Interviewer: The target is a pentatricopeptide repeat-containing protein from rosids, possibly a single domain: MSDKNVLTWTAMVTGLAIHGRGKEAIRLLDLMRVCDVKPNAVTFSSLFSACCHAGLVEEGLGLFDNMKSKWDLEPNIQHYGCIVDLLGRAGHLNEAYEFIMGMPVKPDAILWRSLLSACNVHEDVVMVRRWGRSSSSYSQS

The starting antibody Fv, numbered sequentially along each chain, is: VH: QVQLVQSGGGVVQPGRSLKLSCLASGYTFTYQWMNWVKQRPGRGLEWIGRIWPSINLIHYNQDFKDRFTISRDKSKNTLYLQMNSLRPEDTAVYYCARNRDDGLADWGQGTLVTVSS VL: DIQMTQSPSTLSASVGDRVTITCKASENIDYKLSWYQQKPGKAPKLLIYGADSLQTGVPSRFSGSGSGTDFTLTISSLQPDDFATYYCGQNYGPTGTFGQGTKVEVK

Predicted complex (target, then binder):
Amino acid sequence: MSDKNVLTWTAMVTGLAIHGRGKEAIRLLDLMRVCDVKPNAVTFSSLFSACCHAGLVEEGLGLFDNMKSKWDLEPNIQHYGCIVDLLGRAGHLNEAYEFIMGMPVKPDAILWRSLLSACNVHEDVVMVRRWGRSSSSYSQS
Amino acid sequence: QVQLVQSGGGVVQPGRSLKLSCLASGYTFTYQWMNWVKQRPGRGLEWIGRIWPSINLIHYNQDFKDRFTISRDKSKNTLYLQMNSLRPEDTAVYYCARNRDDGLADWGQGTLVTVSS
Amino acid sequence: DIQMTQSPSTLSASVGDRVTITCKASENIDYKLSWYQQKPGKAPKLLIYGADSLQTGVPSRFSGSGSGTDFTLTISSLQPDDFATYYCGQNYGPTGTFGQGTKVEVK
């Protein structure tokens, strides 16, 4: 029964995320806690997506901060990618680059292309140059 | 204008604990990888770990993870290294350092810790 | 862990000499290698990042080259201020590591 509840709650978060209702999605997380339903990795991916679409930078960072401390969840590559996307959308391109450079999981080509796309929108020539050097592992194919 | 000012070192007996501090200024503290690096007398450099302060994301060298804890106070722009169960081989200079690209671009002045009976 | 091996451990040189220090990684680290200079009693100073990019304020006589596993720091014309210990460091793997150091001393 509780397993079905987490799927239902996560589907609701995802629905709010795709409609840009980020603050409501975050409030569902509080309701999940009150109802004794533990969020999972997919729940947090949806919450970060909701934050990205709604421009909720500090709220998204706070959710990431609490993943291990409040919910005993280890972030995965998708969660790190969500932070990069959040920073990029907010125009924090240097910070997104520096985050990728030191994160404990190897970035994939999709992550680097996301940052490059954000750089092109902001016309940051220095970041485009740095991206080309730091993402050399994808050039083998 | 980046400055990393370290404090908290000293002489301690084996088995005791010590907390080192690194006060940061001249940049946005919360949005940068900050590192701790150990250098034993006459020896090379050993990376201890790094933290991204805004989300408290910490990654450790496994050799240090059991006795050393990295933390920060965002309101004080201060990075910490808590060292527990100190041993004579922990006698070293400890540096805090800020990442930039692939390198540690800004370094604190170093804090000497001496562990002796 | 990615092991970093520097050669030589000690190098005697005169002012004006071309100095070459090598660093070998135990596995492919792409361009994620940095070079540091350290003088006695001082913190290390970043010279080169990204294998070949000169850090701001570092004299142009310093240069870096290489990729993958083999990297080189070159001082084109050694100056009195360049007698120091040099370290390479990598930030490719989950655990950062440094070479054991190369001491450049007066011949």

How does it sit?

Designer: Mostly against helices. VH Trp52, Ile55 and Leu57 gather around target Phe99, and VH Trp33 lies over target Gly102. VH Tyr31 reaches target Glu58, while VL Asp52 pairs with target Arg133. All structures and outcomes here come from computation rather than measurement.

Interviewer: Explain what VH Tyr31 to Arg does to binding.

Designer: The tyrosine hydrogen-bonds to target Glu58 and rests on Leu61 and Glu95. Predicted binding is essentially unchanged. Arginine forms a salt bridge with Glu58 and touches His92 and Glu95 but leaves Leu61, perhaps an even trade. The parent sequence stays.

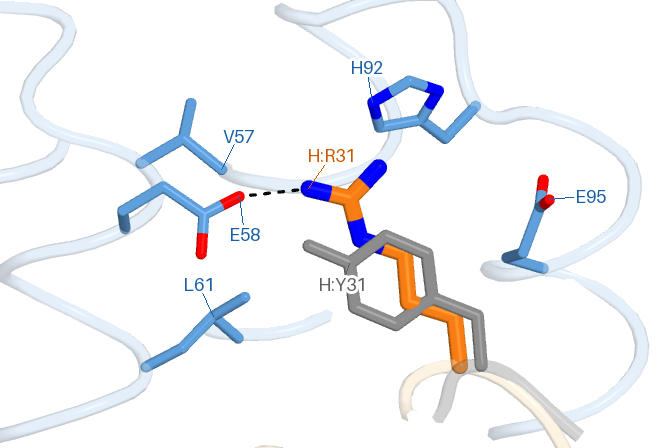
VH Tyr31 to Arg near target Glu58 and Glu95, with the old side chain gray, the new one orange and target residues blue. In every panel, a dashed line is a polar contact in that particular model; the text counts only contacts that most of the models share.

Interviewer: Give a verdict on VH Ser54 to Ala with VH Asp101 to Ser: tighter, looser or the same?

Designer: Ser54 grazes target Leu61 and Asp65. Asp101 bonds to target Tyr97 and Arg130, and its backbone to Glu98, whose negative charge is close by. The prediction is tighter, so both changes enter the parent sequence. Ala54 still grazes Leu61, and Ser101 keeps only the backbone bond. Relieving repulsion may outweigh the lost salt bridge, though neither change can be credited alone.

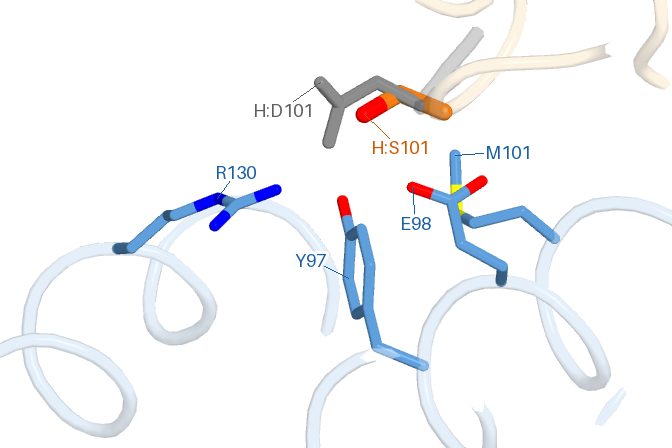
VH Asp101 to Ser beside target Tyr97, Glu98 and Arg130.

Interviewer: Is VH Trp33 to Leu with VH His59 to Tyr predicted to strengthen or weaken binding?

Designer: Trp33 hydrogen-bonds to the target backbone at Glu98 and Phe99 and covers Phe99, Gly102 and Met103. His59 touches target Pro104. The pair is predicted to weaken it greatly and is dropped. No reliable pose emerges. Leucine lacks tryptophan's broad ring and hydrogen-bond donor, but either change could be responsible.

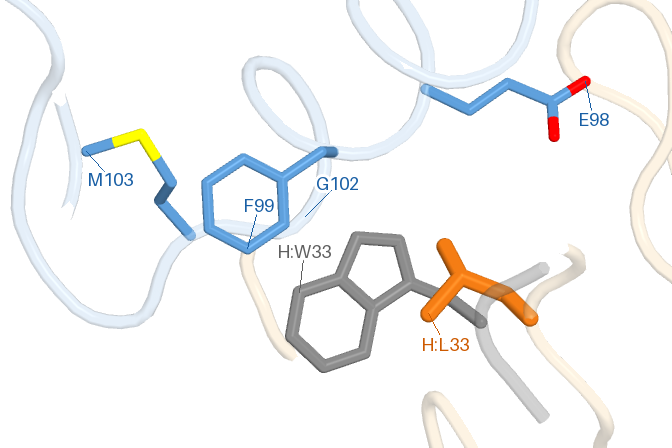
VH Trp33 to Leu near target Glu98, Phe99 and Gly102.

Interviewer: What do VH Ile55 to Arg and VL Gly50 to Ala do?

Designer: Ile55 nestles against target Leu61, Phe64 and Phe99, and the Gly50 backbone bonds to target Arg133. Together the changes severely impair predicted binding, so neither stays. The complex cannot be placed with confidence. A charge in that hydrophobic patch is a plausible cause, though alanine may contribute.

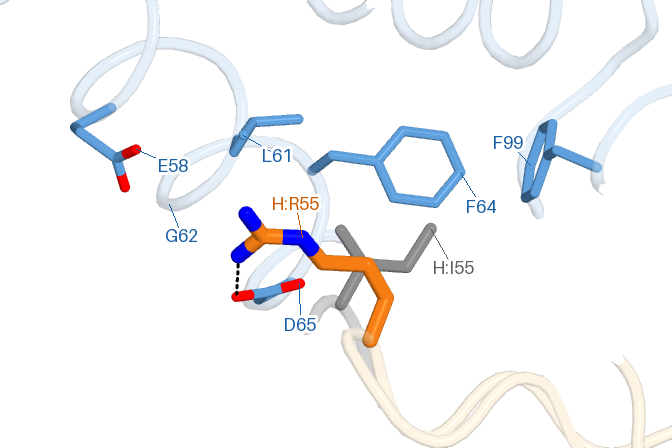
VH Ile55 to Arg near target Leu61, Phe64 and Phe99.

Interviewer: Your verdict on VH Ser101 to Tyr?

Designer: Serine bonds to target Glu98 through its backbone. Predicted binding is about the same, and serine stays. Tyrosine keeps that bond and leans on target Arg130, suggesting that neutral side chains of quite different sizes fit.

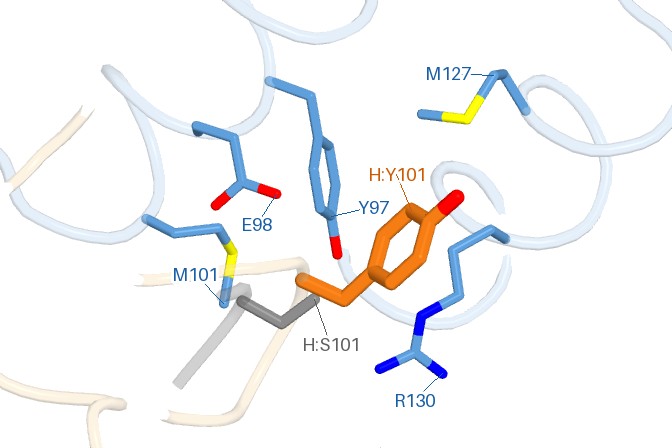
VH Ser101 to Tyr beside target Glu98 and Arg130.

Interviewer: Does the candidate with VH Trp52 to Phe and VL Tyr92 to Phe strengthen or weaken binding?

Designer: Trp52 contacts target Glu95, Glu98 and Phe99, while Tyr92 skims target Lys106 and Tyr138. Neither, by the prediction, so the parent sequence stands. Phe52 retains only Phe99, while Phe92 meets target Met101 and VL Pro94 meets target Pro104. Those gains may offset the smaller ring.

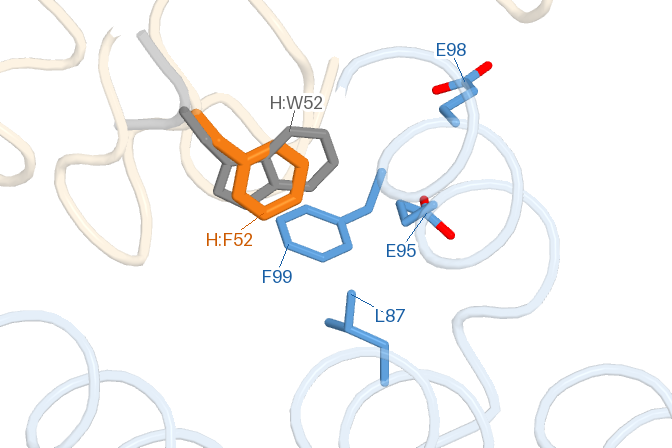
VH Trp52 to Phe near target Glu95, Glu98 and Phe99.

Interviewer: Explain the effect of VH Tyr31 to Pro with VH Asp102 to Tyr.

Designer: Tyr31 bonds to target Glu58 and now rests on Leu61, His92 and Glu95. Asp102 only brushes target Met101. Predicted binding falls sharply, and both changes are discarded. There is no dependable pose. Proline may distort its loop or tyrosine may crowd the interface, but the pairing hides which.

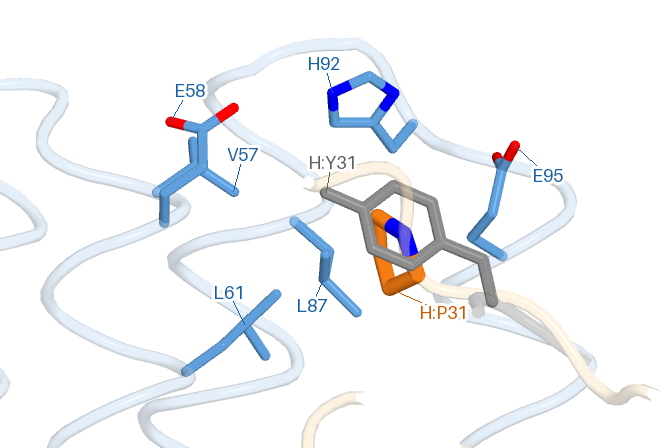
VH Tyr31 to Pro near target Glu58, His92 and Glu95.

Interviewer: VH Ile55 to Lys: tighter, looser or the same?

Designer: Isoleucine sits among target Leu61, Phe64 and Phe99. Far looser, by the prediction, so isoleucine stays. Again no trustworthy pose forms. This change comes alone, supporting the inference that the patch resists burying a positive charge.

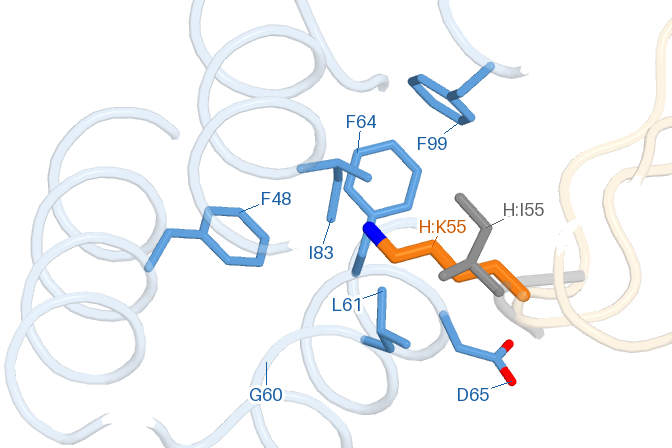
VH Ile55 to Lys, laid onto the earlier design's pose, near target Leu61, Phe64 and Phe99.

Interviewer: Is VH Tyr31 to Arg, on the current parent sequence, predicted to strengthen or weaken binding?

Designer: Tyrosine has its bond to target Glu58 and its contacts with Leu61, His92 and Glu95. The change is predicted to strengthen binding greatly and is carried forward. Arginine now forms salt bridges with both glutamates, hydrogen-bonds to His92 and keeps Leu61. VH Trp52 trades target Glu95 and Glu98 for Leu61 and Leu87. The same change made little difference earlier, so VH Ala54, Ser101 or both presumably allow this better fit.

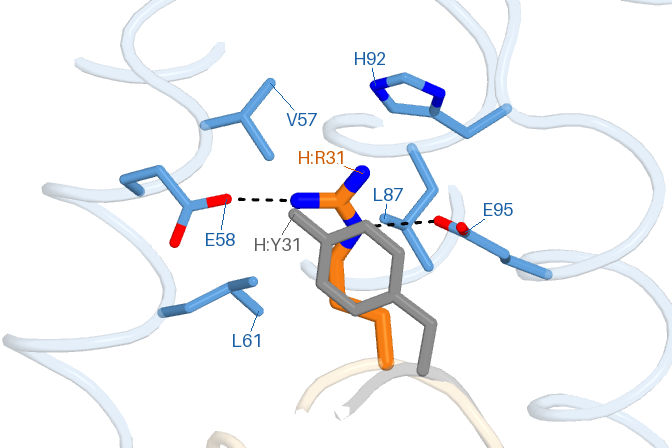
VH Tyr31 to Arg among target Glu58, Leu61, His92 and Glu95.

Interviewer: What does VH Trp33 to Ser do?

Designer: Tryptophan bonds to the backbone of target Glu98 and lies on Glu98 and Gly102. The change badly impairs predicted binding and is rejected. Serine hydrogen-bonds to Glu98, but the pose shifts, and VH Arg31 and Trp52 both lose target Leu61. The large ring probably holds its neighbors in place.

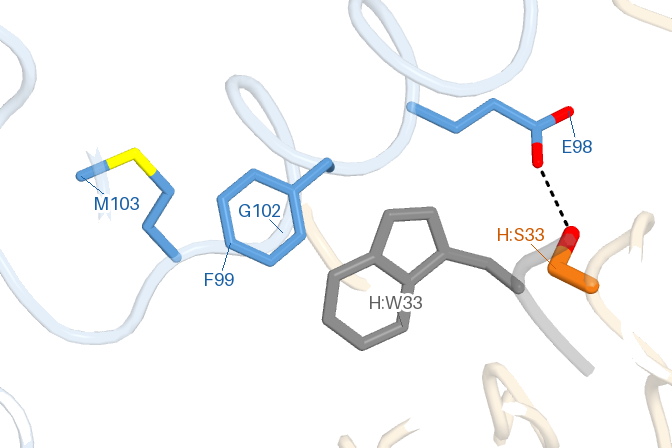
VH Trp33 to Ser near target Glu98 and Gly102.

Interviewer: And the verdict on VH Gln32 to His?

Designer: Glutamine hardly reaches target Glu95. Modelled binding is about the same, so glutamine remains. Histidine bonds to target Glu98 and VL Asp30 to target Ser137, but VH Trp52 loses target Leu61, which may cancel the benefit.

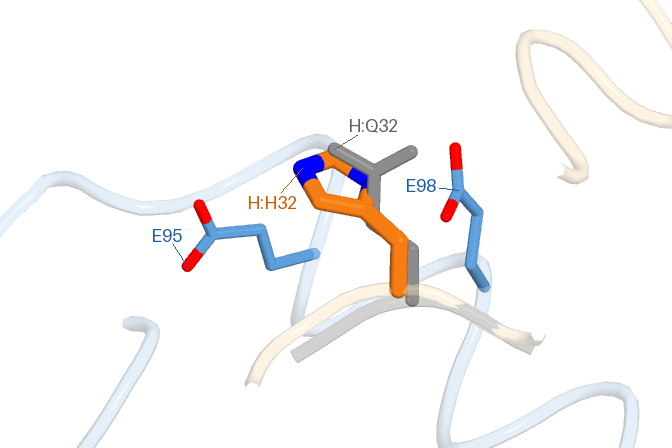
VH Gln32 to His near target Glu95 and Glu98.

Interviewer: Should VL Gly50 to Arg strengthen or weaken binding?

Designer: The glycine backbone bonds to target Arg133. Neither, as predicted binding hardly moves, and glycine stays. Arginine bonds to target Tyr97 and lies against Arg130, where repulsion may offset the added contact.

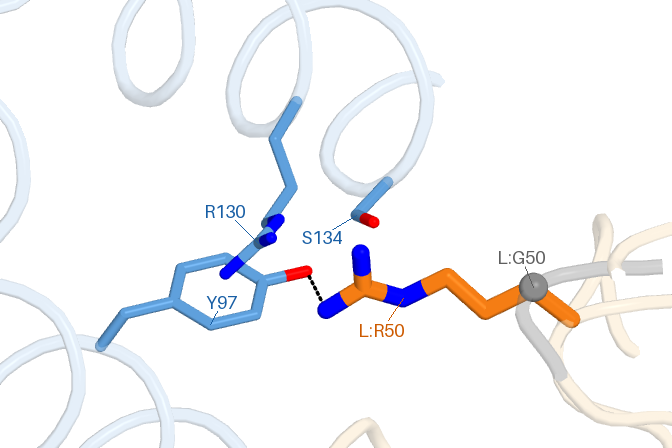
VL Gly50 to Arg beside target Tyr97 and Arg130.

Interviewer: Explain what VH Asn99 to Leu does.

Designer: Asparagine makes only glancing contact with target Glu98. The change enhances predicted binding and joins the parent sequence. Leucine touches just as lightly. VL Asp30 gains a bond to target Ser137, but so it does in candidates that bring no improvement, so the contacts don't explain this.

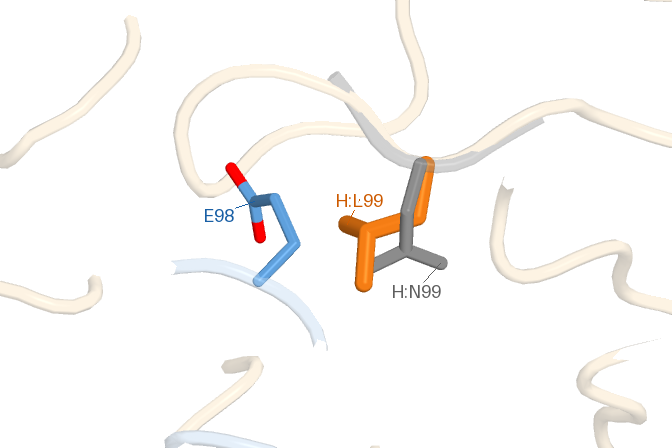
VH Asn99 to Leu near target Glu98.

Interviewer: VH Trp33 to Met with VH His59 to Tyr: tighter, looser or the same?

Designer: Trp33 bonds to the backbone of target Glu98 and covers Glu98 and Gly102. His59 bonds to the backbone of target Gly102 and touches Pro104. Much looser is the prediction, so both changes are dropped. Met33 touches Glu98 and Tyr59 touches Gly102, but both hydrogen bonds vanish. That loss may explain it, though the blame cannot be divided.

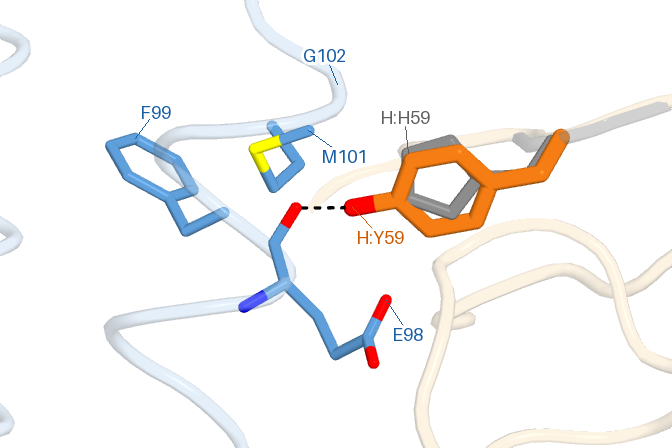
VH His59 to Tyr, with the old binder laid onto the new pose, near target Met101 and Gly102.

Interviewer: Is VH Arg31 to Leu with VH Leu57 to Phe predicted to strengthen or weaken binding?

Designer: Arg31 bonds to target Glu58, Glu95 and His92 and touches Leu61, while Leu57 contacts target Phe99 and Pro104. The pair is predicted to weaken it greatly and is set aside. Leu31 merely rests on His92 and Glu95. Phe57 adds target Tyr80 and Met103, but VH Trp52 loses target Leu61 and Leu87. The missing salt bridges are a likely cause, though the bulkier ring may share responsibility.

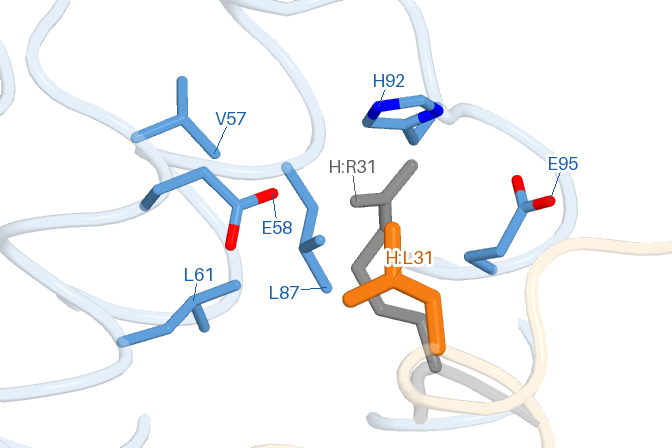
VH Arg31 to Leu near target Glu58, His92 and Glu95.

Interviewer: Which design comes out best overall?

Designer: The one carrying VH Tyr31 to Arg, Ser54 to Ala, Asn99 to Leu and Asp101 to Ser. Its interface is confidently modelled, and it is predicted to bind far better than the start: VH: QVQLVQSGGGVVQPGRSLKLSCLASGYTFTRQWMNWVKQRPGRGLEWIGRIWPAINLIHYNQDFKDRFTISRDKSKNTLYLQMNSLRPEDTAVYYCARLRSDGLADWGQGTLVTVSS VL: DIQMTQSPSTLSASVGDRVTITCKASENIDYKLSWYQQKPGKAPKLLIYGADSLQTGVPSRFSGSGSGTDFTLTISSLQPDDFATYYCGQNYGPTGTFGQGTKVEVK

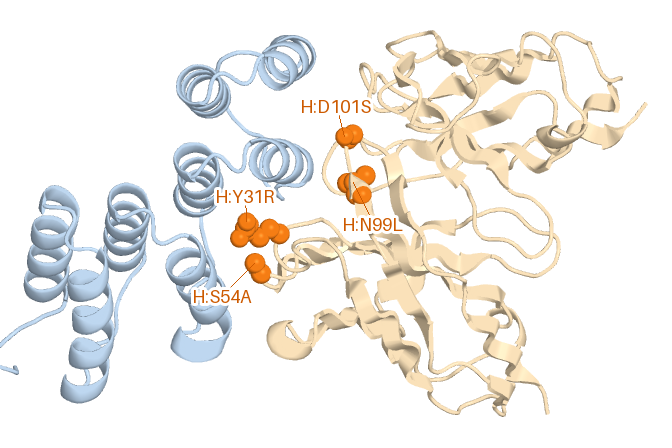
The final complex, with the target pale blue, the binder pale orange and side chains that differ from the start as orange spheres.

Interviewer: What does this target want from a binder?

Designer: The predictions favor a hydrophobic center, with VH Trp52, Ile55 and Leu57 around target Phe99 and the neighboring Leu61 and Phe64. They favor tryptophan at VH 33, over target Glu98 and Gly102, with VH His59 bonding alongside. Arginine at VH 31 suits target Glu58 and Glu95, given VH Ala54 and a neutral Ser101, and leucine is preferred at VH 99. At the rim, VH Arg72 and Lys74 pair with target Asp65, and VL Asp52 with target Arg133.

The predictions argue against a positive charge at VH 55, shrinking VH Trp33, or counting on an extra contact to improve predicted binding.